Q: What surface does this 66-residue minibinder cover on its target, an isochorismatase-like domain-containing protein from Burkholderiales?

Target: MSSAPTLEPARCALLVMHYQTDIINLFPSAAPTLLANTRTLCDAARRQGIKIYFAQIRFSPGYPEVSPFNKNGQGIKQLGLFIDDQISPELGRQSDEPIITAHRASVFFGTDLELRLSAQGIDTLLMVGIASTGVMLSSIAHASDADYRLFTVKDCCYDPDAIVHEHLFATAFASRTTVLSLADALALLA

Starting binder: MERELDEDDEEAIRLFAQFFNVMGFPMSPPAAQRFLNNTSPEERREMFEAVREILAAARRRRRRRR

The two are predicted to dock like this:
């Protein structure tokens, strides 16, 4: 495992999660670097023929997807959030790069992502997202239990709680994923 | 030291924590306080304006649908 892993692009996917305009605009100091880093990672994955899936959290008008028992979902509904948000165009998403619409923090719960990954023979995931305590935490837990080989690219992830962000990458994420800098991810994809 | 906050700052911290917990960013009031204390006044203003615009857009959608 500590040796350089063989990366087979045809069996890899890059998951770019919750890079949505309403989320990004909350962090004007962090956003330019985050977007530049993640665009660079996306472009490198594209050059290698690695499939990219963009995840968004969105709801239908009237919030039929929200359970009365879900504290977070009830707050979203009460405030009217995530009806018409969009993925940032600065990532250069192409028409053949699917959008996965989720209604929970995990990119997997209640979506067709695993079906799509299985149909394409994907066994390896590179995962980036906002926030580390949100979509990253929930999706890594699922993907690890589902037996994917996991890489995370820390320079393409963000959380407004820097202390928890650093702890997650040093502990829970390091135990389940290979944690990469952007530079290391680019070298892996070269 | 950013230990003394006026009443407006304390209310902003509570609102900020509430908003981010709803957005799926679990942030305790002390974490929200650390985040806000480490942002510039300009950045704080921009962030609060973004929150207000998101909520205003949501209110406009509800009125148009009703």
């Amino acid at each position: 495992m500590s040796s350089a892993p063989t990366l087979e692009p045809a069996r890899c996917a890059l998951l770019v999660m919750h890079y949505q305009t309403d989320i990004i605009n909350l962090f004007p100091s962090a956003a330019p670097t985050l977007l530049a880093n993640t665009r660079t990672l996306c472009d490198a994955a594209r050059r290698q023929g690695i499939k990219i899936y963009f995840a968004q959290i969105r709801f239908s008008p009237g919030y039929p997807e929200v359970s009365p028992f879900n504290k977070n979902g009830q707050g979203i509904k009460q405030l009217g959030l995530f009806i018409d948000d969009q993925i940032s165009p600065e990532l250069g998403r192409q028409s053949d790069e699917p959008i996965i619409t989720a209604h929970r923090a995990s990119v997997f719960f209640g979506t067709d992502l695993e079906l799509r990954l299985s149909a394409q023979g994907i066994d390896t995931l590179l995962m980036v997202g906002i926030a580390s305590t949100g979509v990253m935490l929930s999706s890594i837990a699922h993907a690890s239990d589902a037996d994917y080989r996991l890489f995370t690219v820390k320079d393409c992830c963000y959380d407004p709680d820097a202390i928890v962000h650093e702890h997650l990458f040093a502990t829970a994420f390091a135990s389940r994923t290979t944690v990469l800098s952007l530079a290391d991810a680019l070298a892996l994809l070269a | 030291m950013e230990r003394e906050l006026d009443e407006d700052d304390e209310e902003a911290i509570r609102l900020f924590a509430q908003f981010f917990n709803v957005m799926g960013f679990p942030m305790s009031p002390p974490a929200a306080q650390r985040f806000l204390n480490n942002t510039s006044p300009e950045e704080r203003r921009e962030m609060f304006e973004a929150v207000r615009e998101i909520l205003a857009a949501a209110r406009r959608r509800r009125r148009r649908r009703r």

A: It covers a largely nonpolar patch of helices and loops, including target L26, F27, L79, L81, F82 and P160, bordered by polar residues such as S29, D84, T133 and D161. All three binder helices and the loop after the first make contact. The structures and binding effects described here are computed, and only experiments could confirm them.

Q: Each round mutates the template, meaning the best binder so far. What does Q18R/A31K do to the starting one?

A: Predicted affinity holds steady, and the template stays. R18, in the first helix, adds a hydrogen bond to target Q78. K31, in the second, forms a salt bridge with target D161, but binder R34 loses its own bridge there, so the gains and losses may cancel.

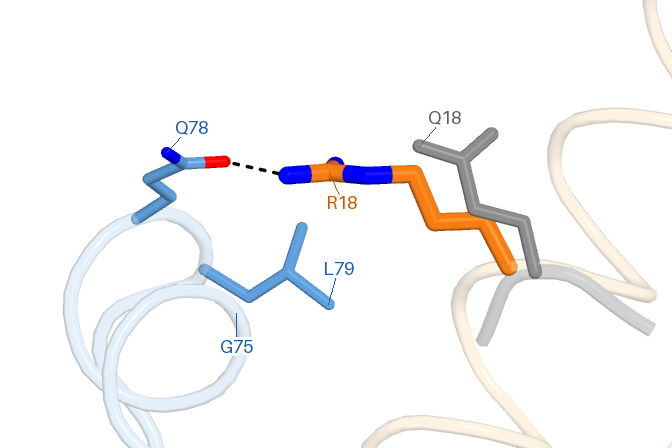
Q18R beside target G75, Q78 and L79, with the old side chain gray, the new one orange and target residues blue. Dashes in these pictures mark polar contacts in a single prediction; the text goes by what most predictions agree on, which may be fewer bonds.

Q: What about F19I/E43D?

A: The modelled interface is about as good as before, so neither is kept. In the first helix, F19 rests on target L26 and L81, whereas isoleucine only grazes target L79. In the third, D43 preserves the charge of E43 and its contacts with target P28 and S29.

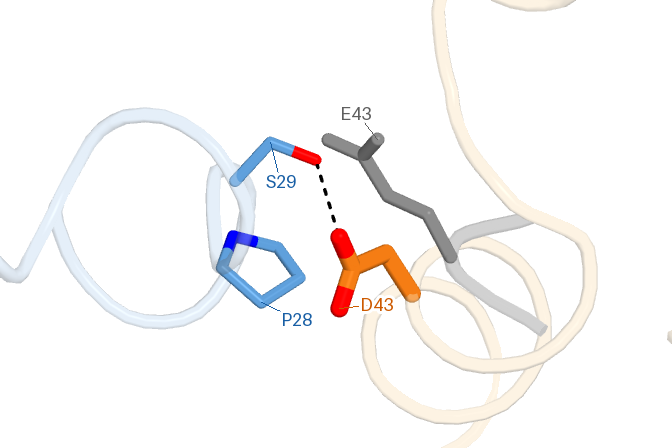
E43D next to target P28 and S29.

Q: And M27N/E43T?

A: This pair is expected to hurt. In the template, loop residue M27 lies against target P160, and E43 hydrogen-bonds to the backbone of target S29. The variant cannot be placed reliably, so its contacts are unknown, though losing either a nonpolar side chain or an acid could matter.

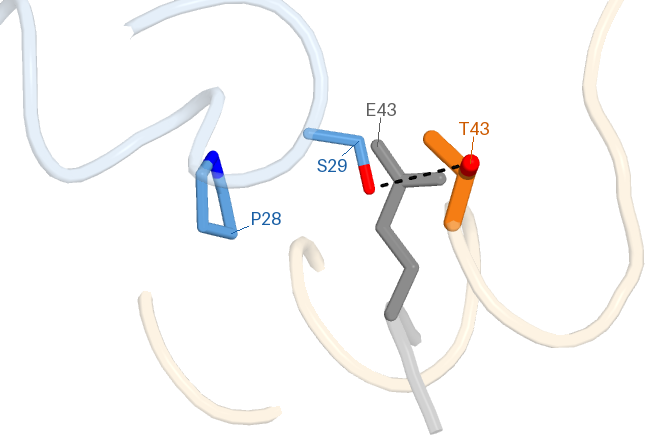
E43T with target P28 and S29.

Q: How does R34Y/F35R fare?

A: Predicted affinity falls. In the second helix, R34 pairs with target D161, while F35 sits on target F27 and P160. The new binding arrangement is uncertain, but the mutations remove a charge from beside an acid and put one at a nonpolar site, plausibly a poor match.

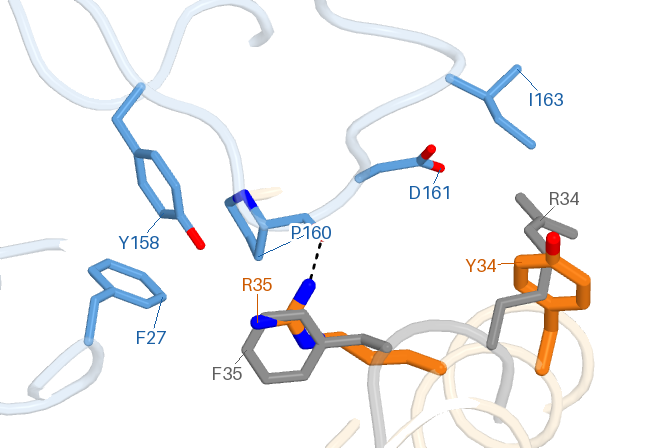
R34Y/F35R among target F27, Y158, P160, D161 and I163.

Q: And R34Q/F35L, at the same positions?

A: Predicted binding is essentially unchanged, and the template stays. Q34 has no lasting contact, and L35 just brushes target P160, while binder M23 gains contact with target I23. The salt bridge thus appears dispensable, and a smaller nonpolar residue seems tolerable at position 35.

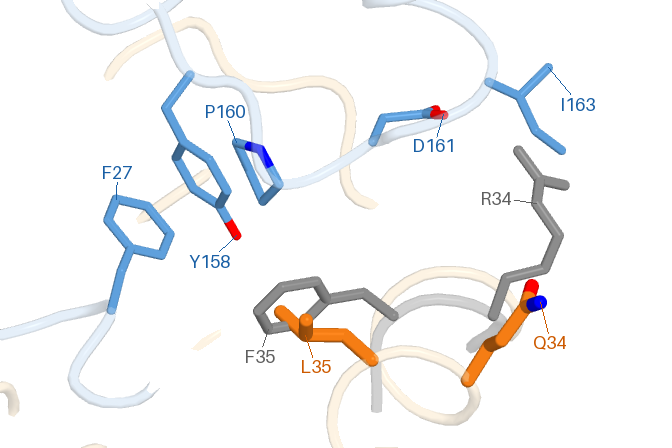
R34Q/F35L among target F27, Y158, P160, D161 and I163.

Q: What happens with E43F/R62K?

A: The modelled interface deteriorates sharply. Both original residues hydrogen-bond from the third helix to the target backbone, E43 at S29 and R62 at Q78. A phenylalanine side chain cannot make such a bond and lysine has less reach than arginine, but without a dependable structure the cause stays open.

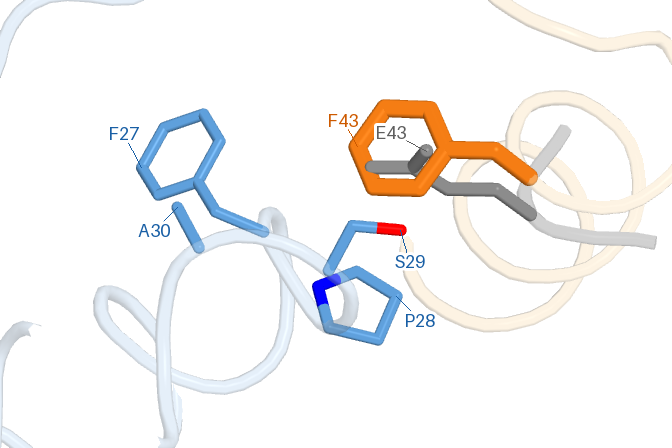
E43F near target F27, P28, S29 and A30.

Q: What does F20Y/F25L do?

A: It is predicted to diminish binding. F20, in the first helix, touches target L26, F27 and P160, while loop residue F25 meets target I23, F27, I130 and A131. Tyrosine's hydroxyl may suit this greasy surface poorly, or leucine may have the wrong shape. The variant's placement is too uncertain to tell.

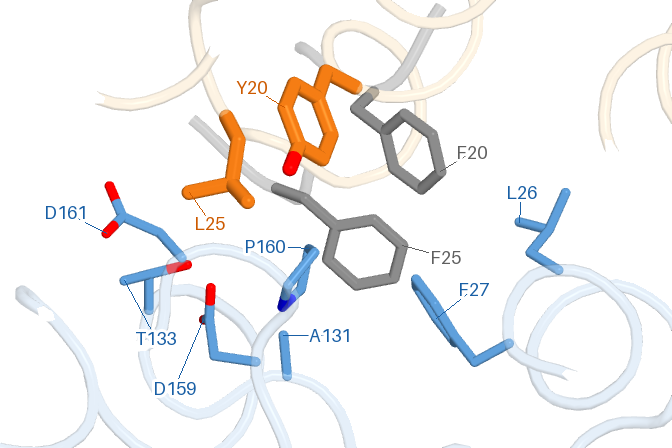
F20Y/F25L overlaid on the template's pose, near target L26, F27, A131 and P160.

Q: How about N21V/R61V?

A: Predicted affinity drops. N21, in the first helix, bonds to target N72 through its backbone, which valine could in principle also do. R61, in the third, forms a salt bridge with target D84 and a hydrogen bond to the backbone of target G80. Valine's side chain offers neither, a possible explanation, although no trustworthy complex emerges.

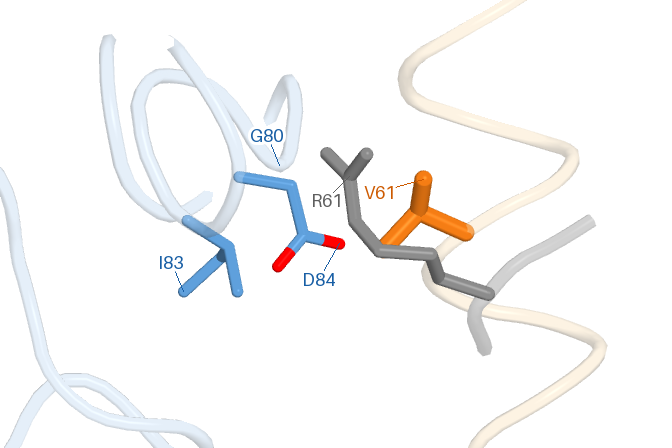
R61V beside target G80, I83 and D84.

Q: What comes of V22A/E46A?

A: The modelled interface improves, and this variant becomes the template. In the first helix, A22 keeps the backbone hydrogen bond to target N72 and the contacts with target G75 and I76, giving up L79. Position 46, in the third helix, only skims target P28 either way. Binder M23 gains target I23, so a smaller residue at 22 may let the helix settle, though either mutation could be responsible.

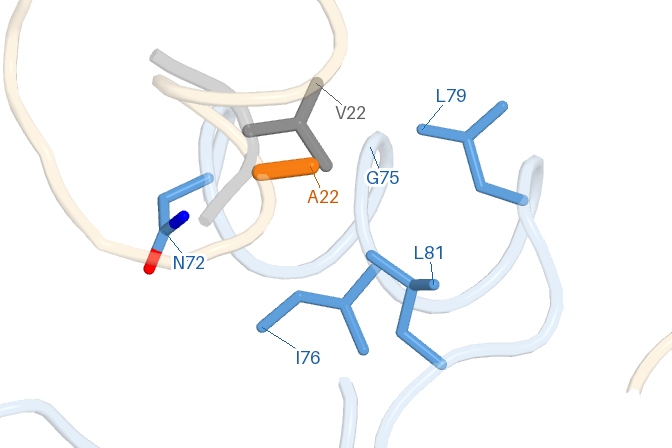
V22A facing target N72, G75, I76, L79 and L81.

Q: On that template, what does M47F/R65Q do?

A: It is expected to hurt badly. Both sit in the third helix, where M47 leans on target P28 and R65 hardly reaches target P61 and G62. A rigid ring may not fit where flexible methionine does, but the new contacts cannot be assigned with confidence.

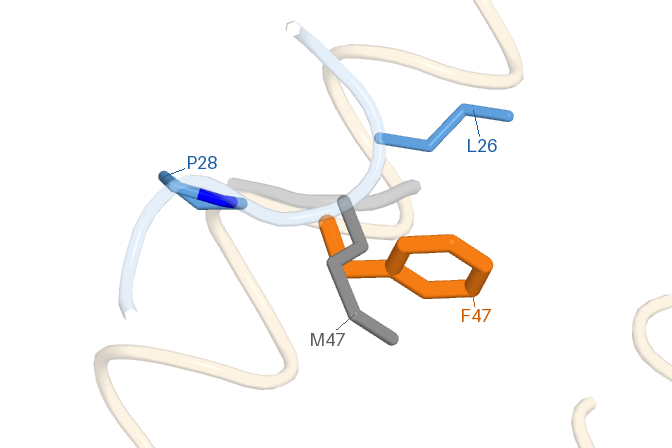
M47F next to target L26 and P28.

Q: And F20I/M27R?

A: The modelled interface deteriorates. I20 loses the ring's contact with target F27 and only grazes target L26 and P160. R27 trades packing on target P160 for a salt bridge with target D161. Binder A22 and R61 also lose hydrogen bonds, so the new charge pair apparently cannot offset a looser fit.

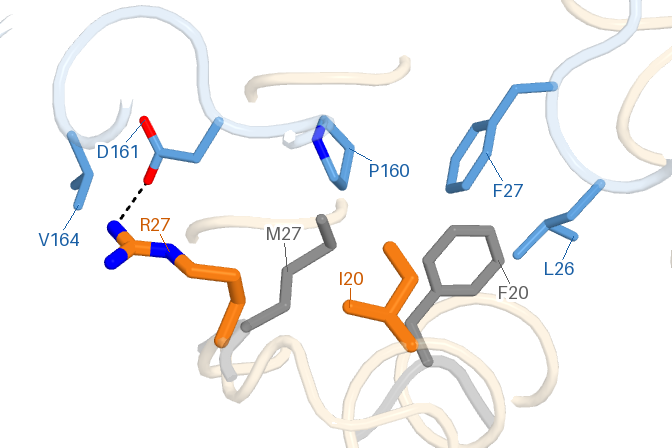
F20I/M27R with target L26, F27, P160, D161 and V164.

Q: What is the effect of F25S/L55M?

A: Predicted affinity falls. Serine hydrogen-bonds to target T133 but gives up the packing of F25 against target F27, I130, A131 and P160. In the third helix, M55 touches target L79 just as leucine does, making the lost loop packing the likelier cause.

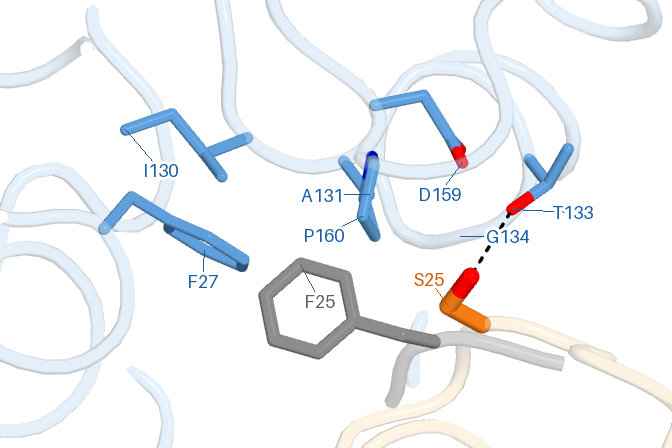
F25S among target F27, I130, A131, T133 and P160.

Q: How does F20M/V51A fare?

A: It is predicted to boost binding greatly, and it becomes the template. M20 keeps only target F27 of the ring's three partners, and position 51, in the third helix, scarcely meets target L26 before or after. Binder F19 loses target L81, and binder A22 loses its bond to target N72. These contacts do not explain the gain, and neither mutation can be credited alone.

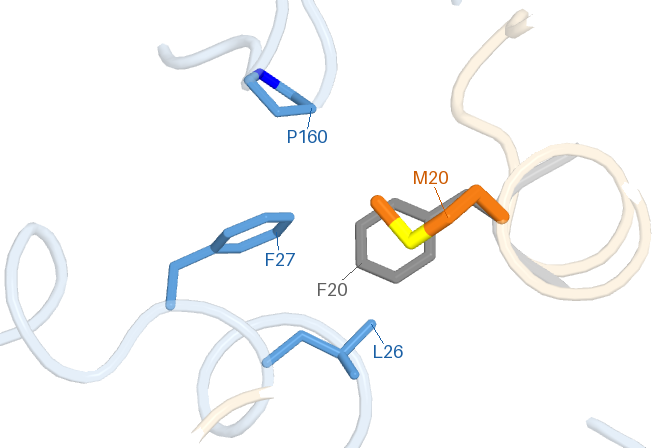
F20M beside target L26, F27 and P160.

Q: What about M23I/R61M?

A: Predicted affinity falls steeply. Binder M23, in the first helix, reaches target D22, I23, L26, L81 and F82, whereas the shorter, branched isoleucine retains only L81. M61 still touches target D84 but lacks the salt bridge and the bond to target G80. Both losses plausibly contribute, despite binder R34 bridging to target D161.

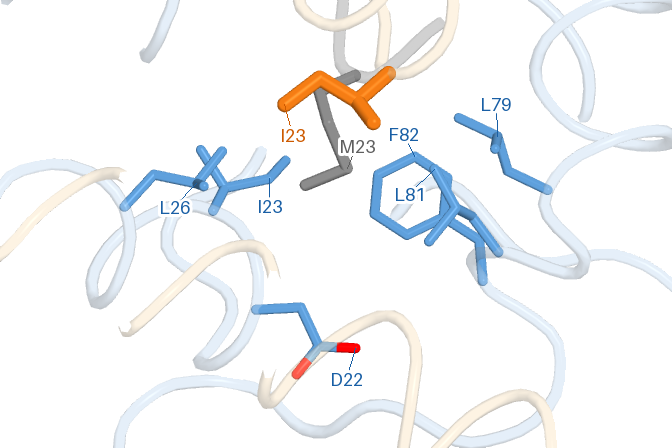
M23I among target D22, I23, L26, L81 and F82.

Q: And A22S/R65L?

A: This round is expected to make little difference, so the template stays. Serine, nearly as small as alanine, still lies against target G75, and position 65 remains at the fringe of target P61.

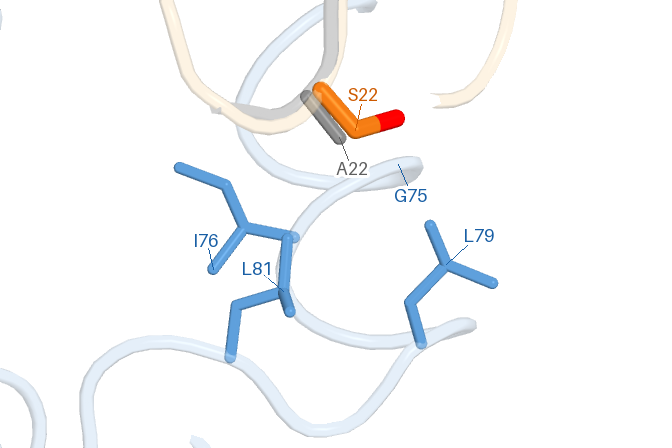
A22S facing target G75, I76, L79 and L81.

Q: What does F25M/P26A do?

A: It is expected to help, and both mutations enter the template. M25 keeps target F27, A131 and P160 while releasing I23 and I130. A26 still touches target T133 and adds a backbone hydrogen bond to it, perhaps because alanine has the amide hydrogen that proline lacks. Binder M20 also gains target P160, and binder R34 gains target I163. The two mutations' shares cannot be separated.

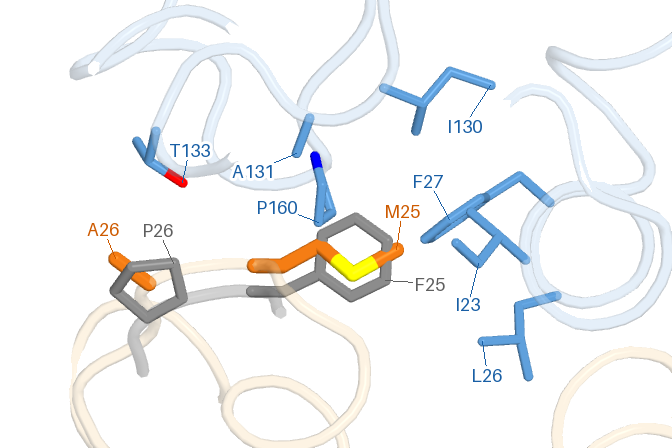
F25M/P26A near target I23, F27, I130, A131, T133 and P160.

Q: How about A26K/A31L?

A: The modelled interface deteriorates severely. K26 loses both the packing and the hydrogen bond with target T133, while position 31 stays marginal to target D161. This suggests that the loop accommodates a long, charged side chain poorly at 26.

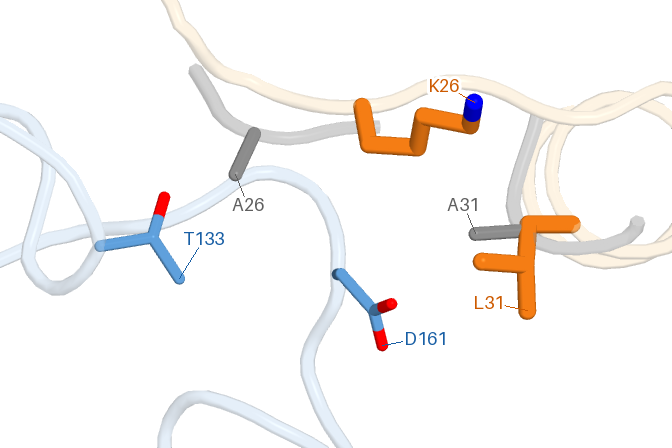
A26K/A31L with target T133 and D161.

Q: Which design comes out best overall?

A: The one carrying F20M/V22A/F25M/P26A/E46A/V51A. Its predicted binding is far better than the starting binder's, and its interface is modelled with confidence.

Final binder: MERELDEDDEEAIRLFAQFMNAMGMAMSPPAAQRFLNNTSPEERRAMFEAAREILAAARRRRRRRR

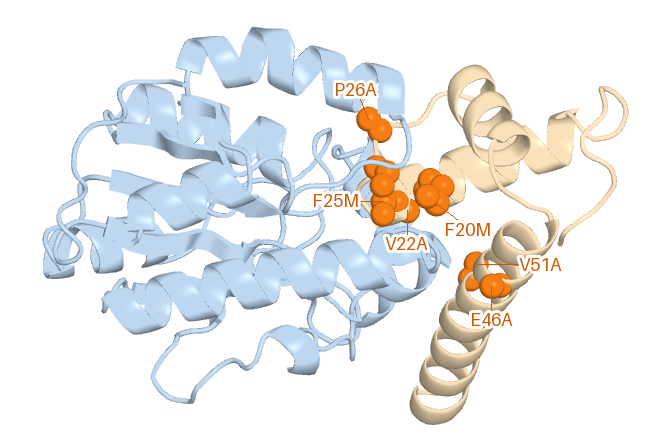
The final complex, with the target pale blue, the binder pale orange and side chains that differ from the start as orange spheres.

Q: What does this target want from a binder?

A: The predictions favor a nonpolar center, with binder M20, M25, M27 and F35 around target F27 and P160, and binder M23 reaching target L26, L81 and F82. Shape seems to matter, since methionine at 20 and 25 appears in improved designs, while isoleucine at 20 and leucine at 25 do not. They also favor small residues at binder 22 and 26, against target G75 and T133. At the edges, they prefer an acid at binder 43 near target S29 and arginine at 61 beside target D84, while a salt bridge to target D161 looks optional.

In the binder, they argue against polar replacements at 20, 25, 27 and 35, isoleucine at 23, lysine at 26, and phenylalanine at 43 or 47. Every round changes two residues, so each of these preferences remains an inference.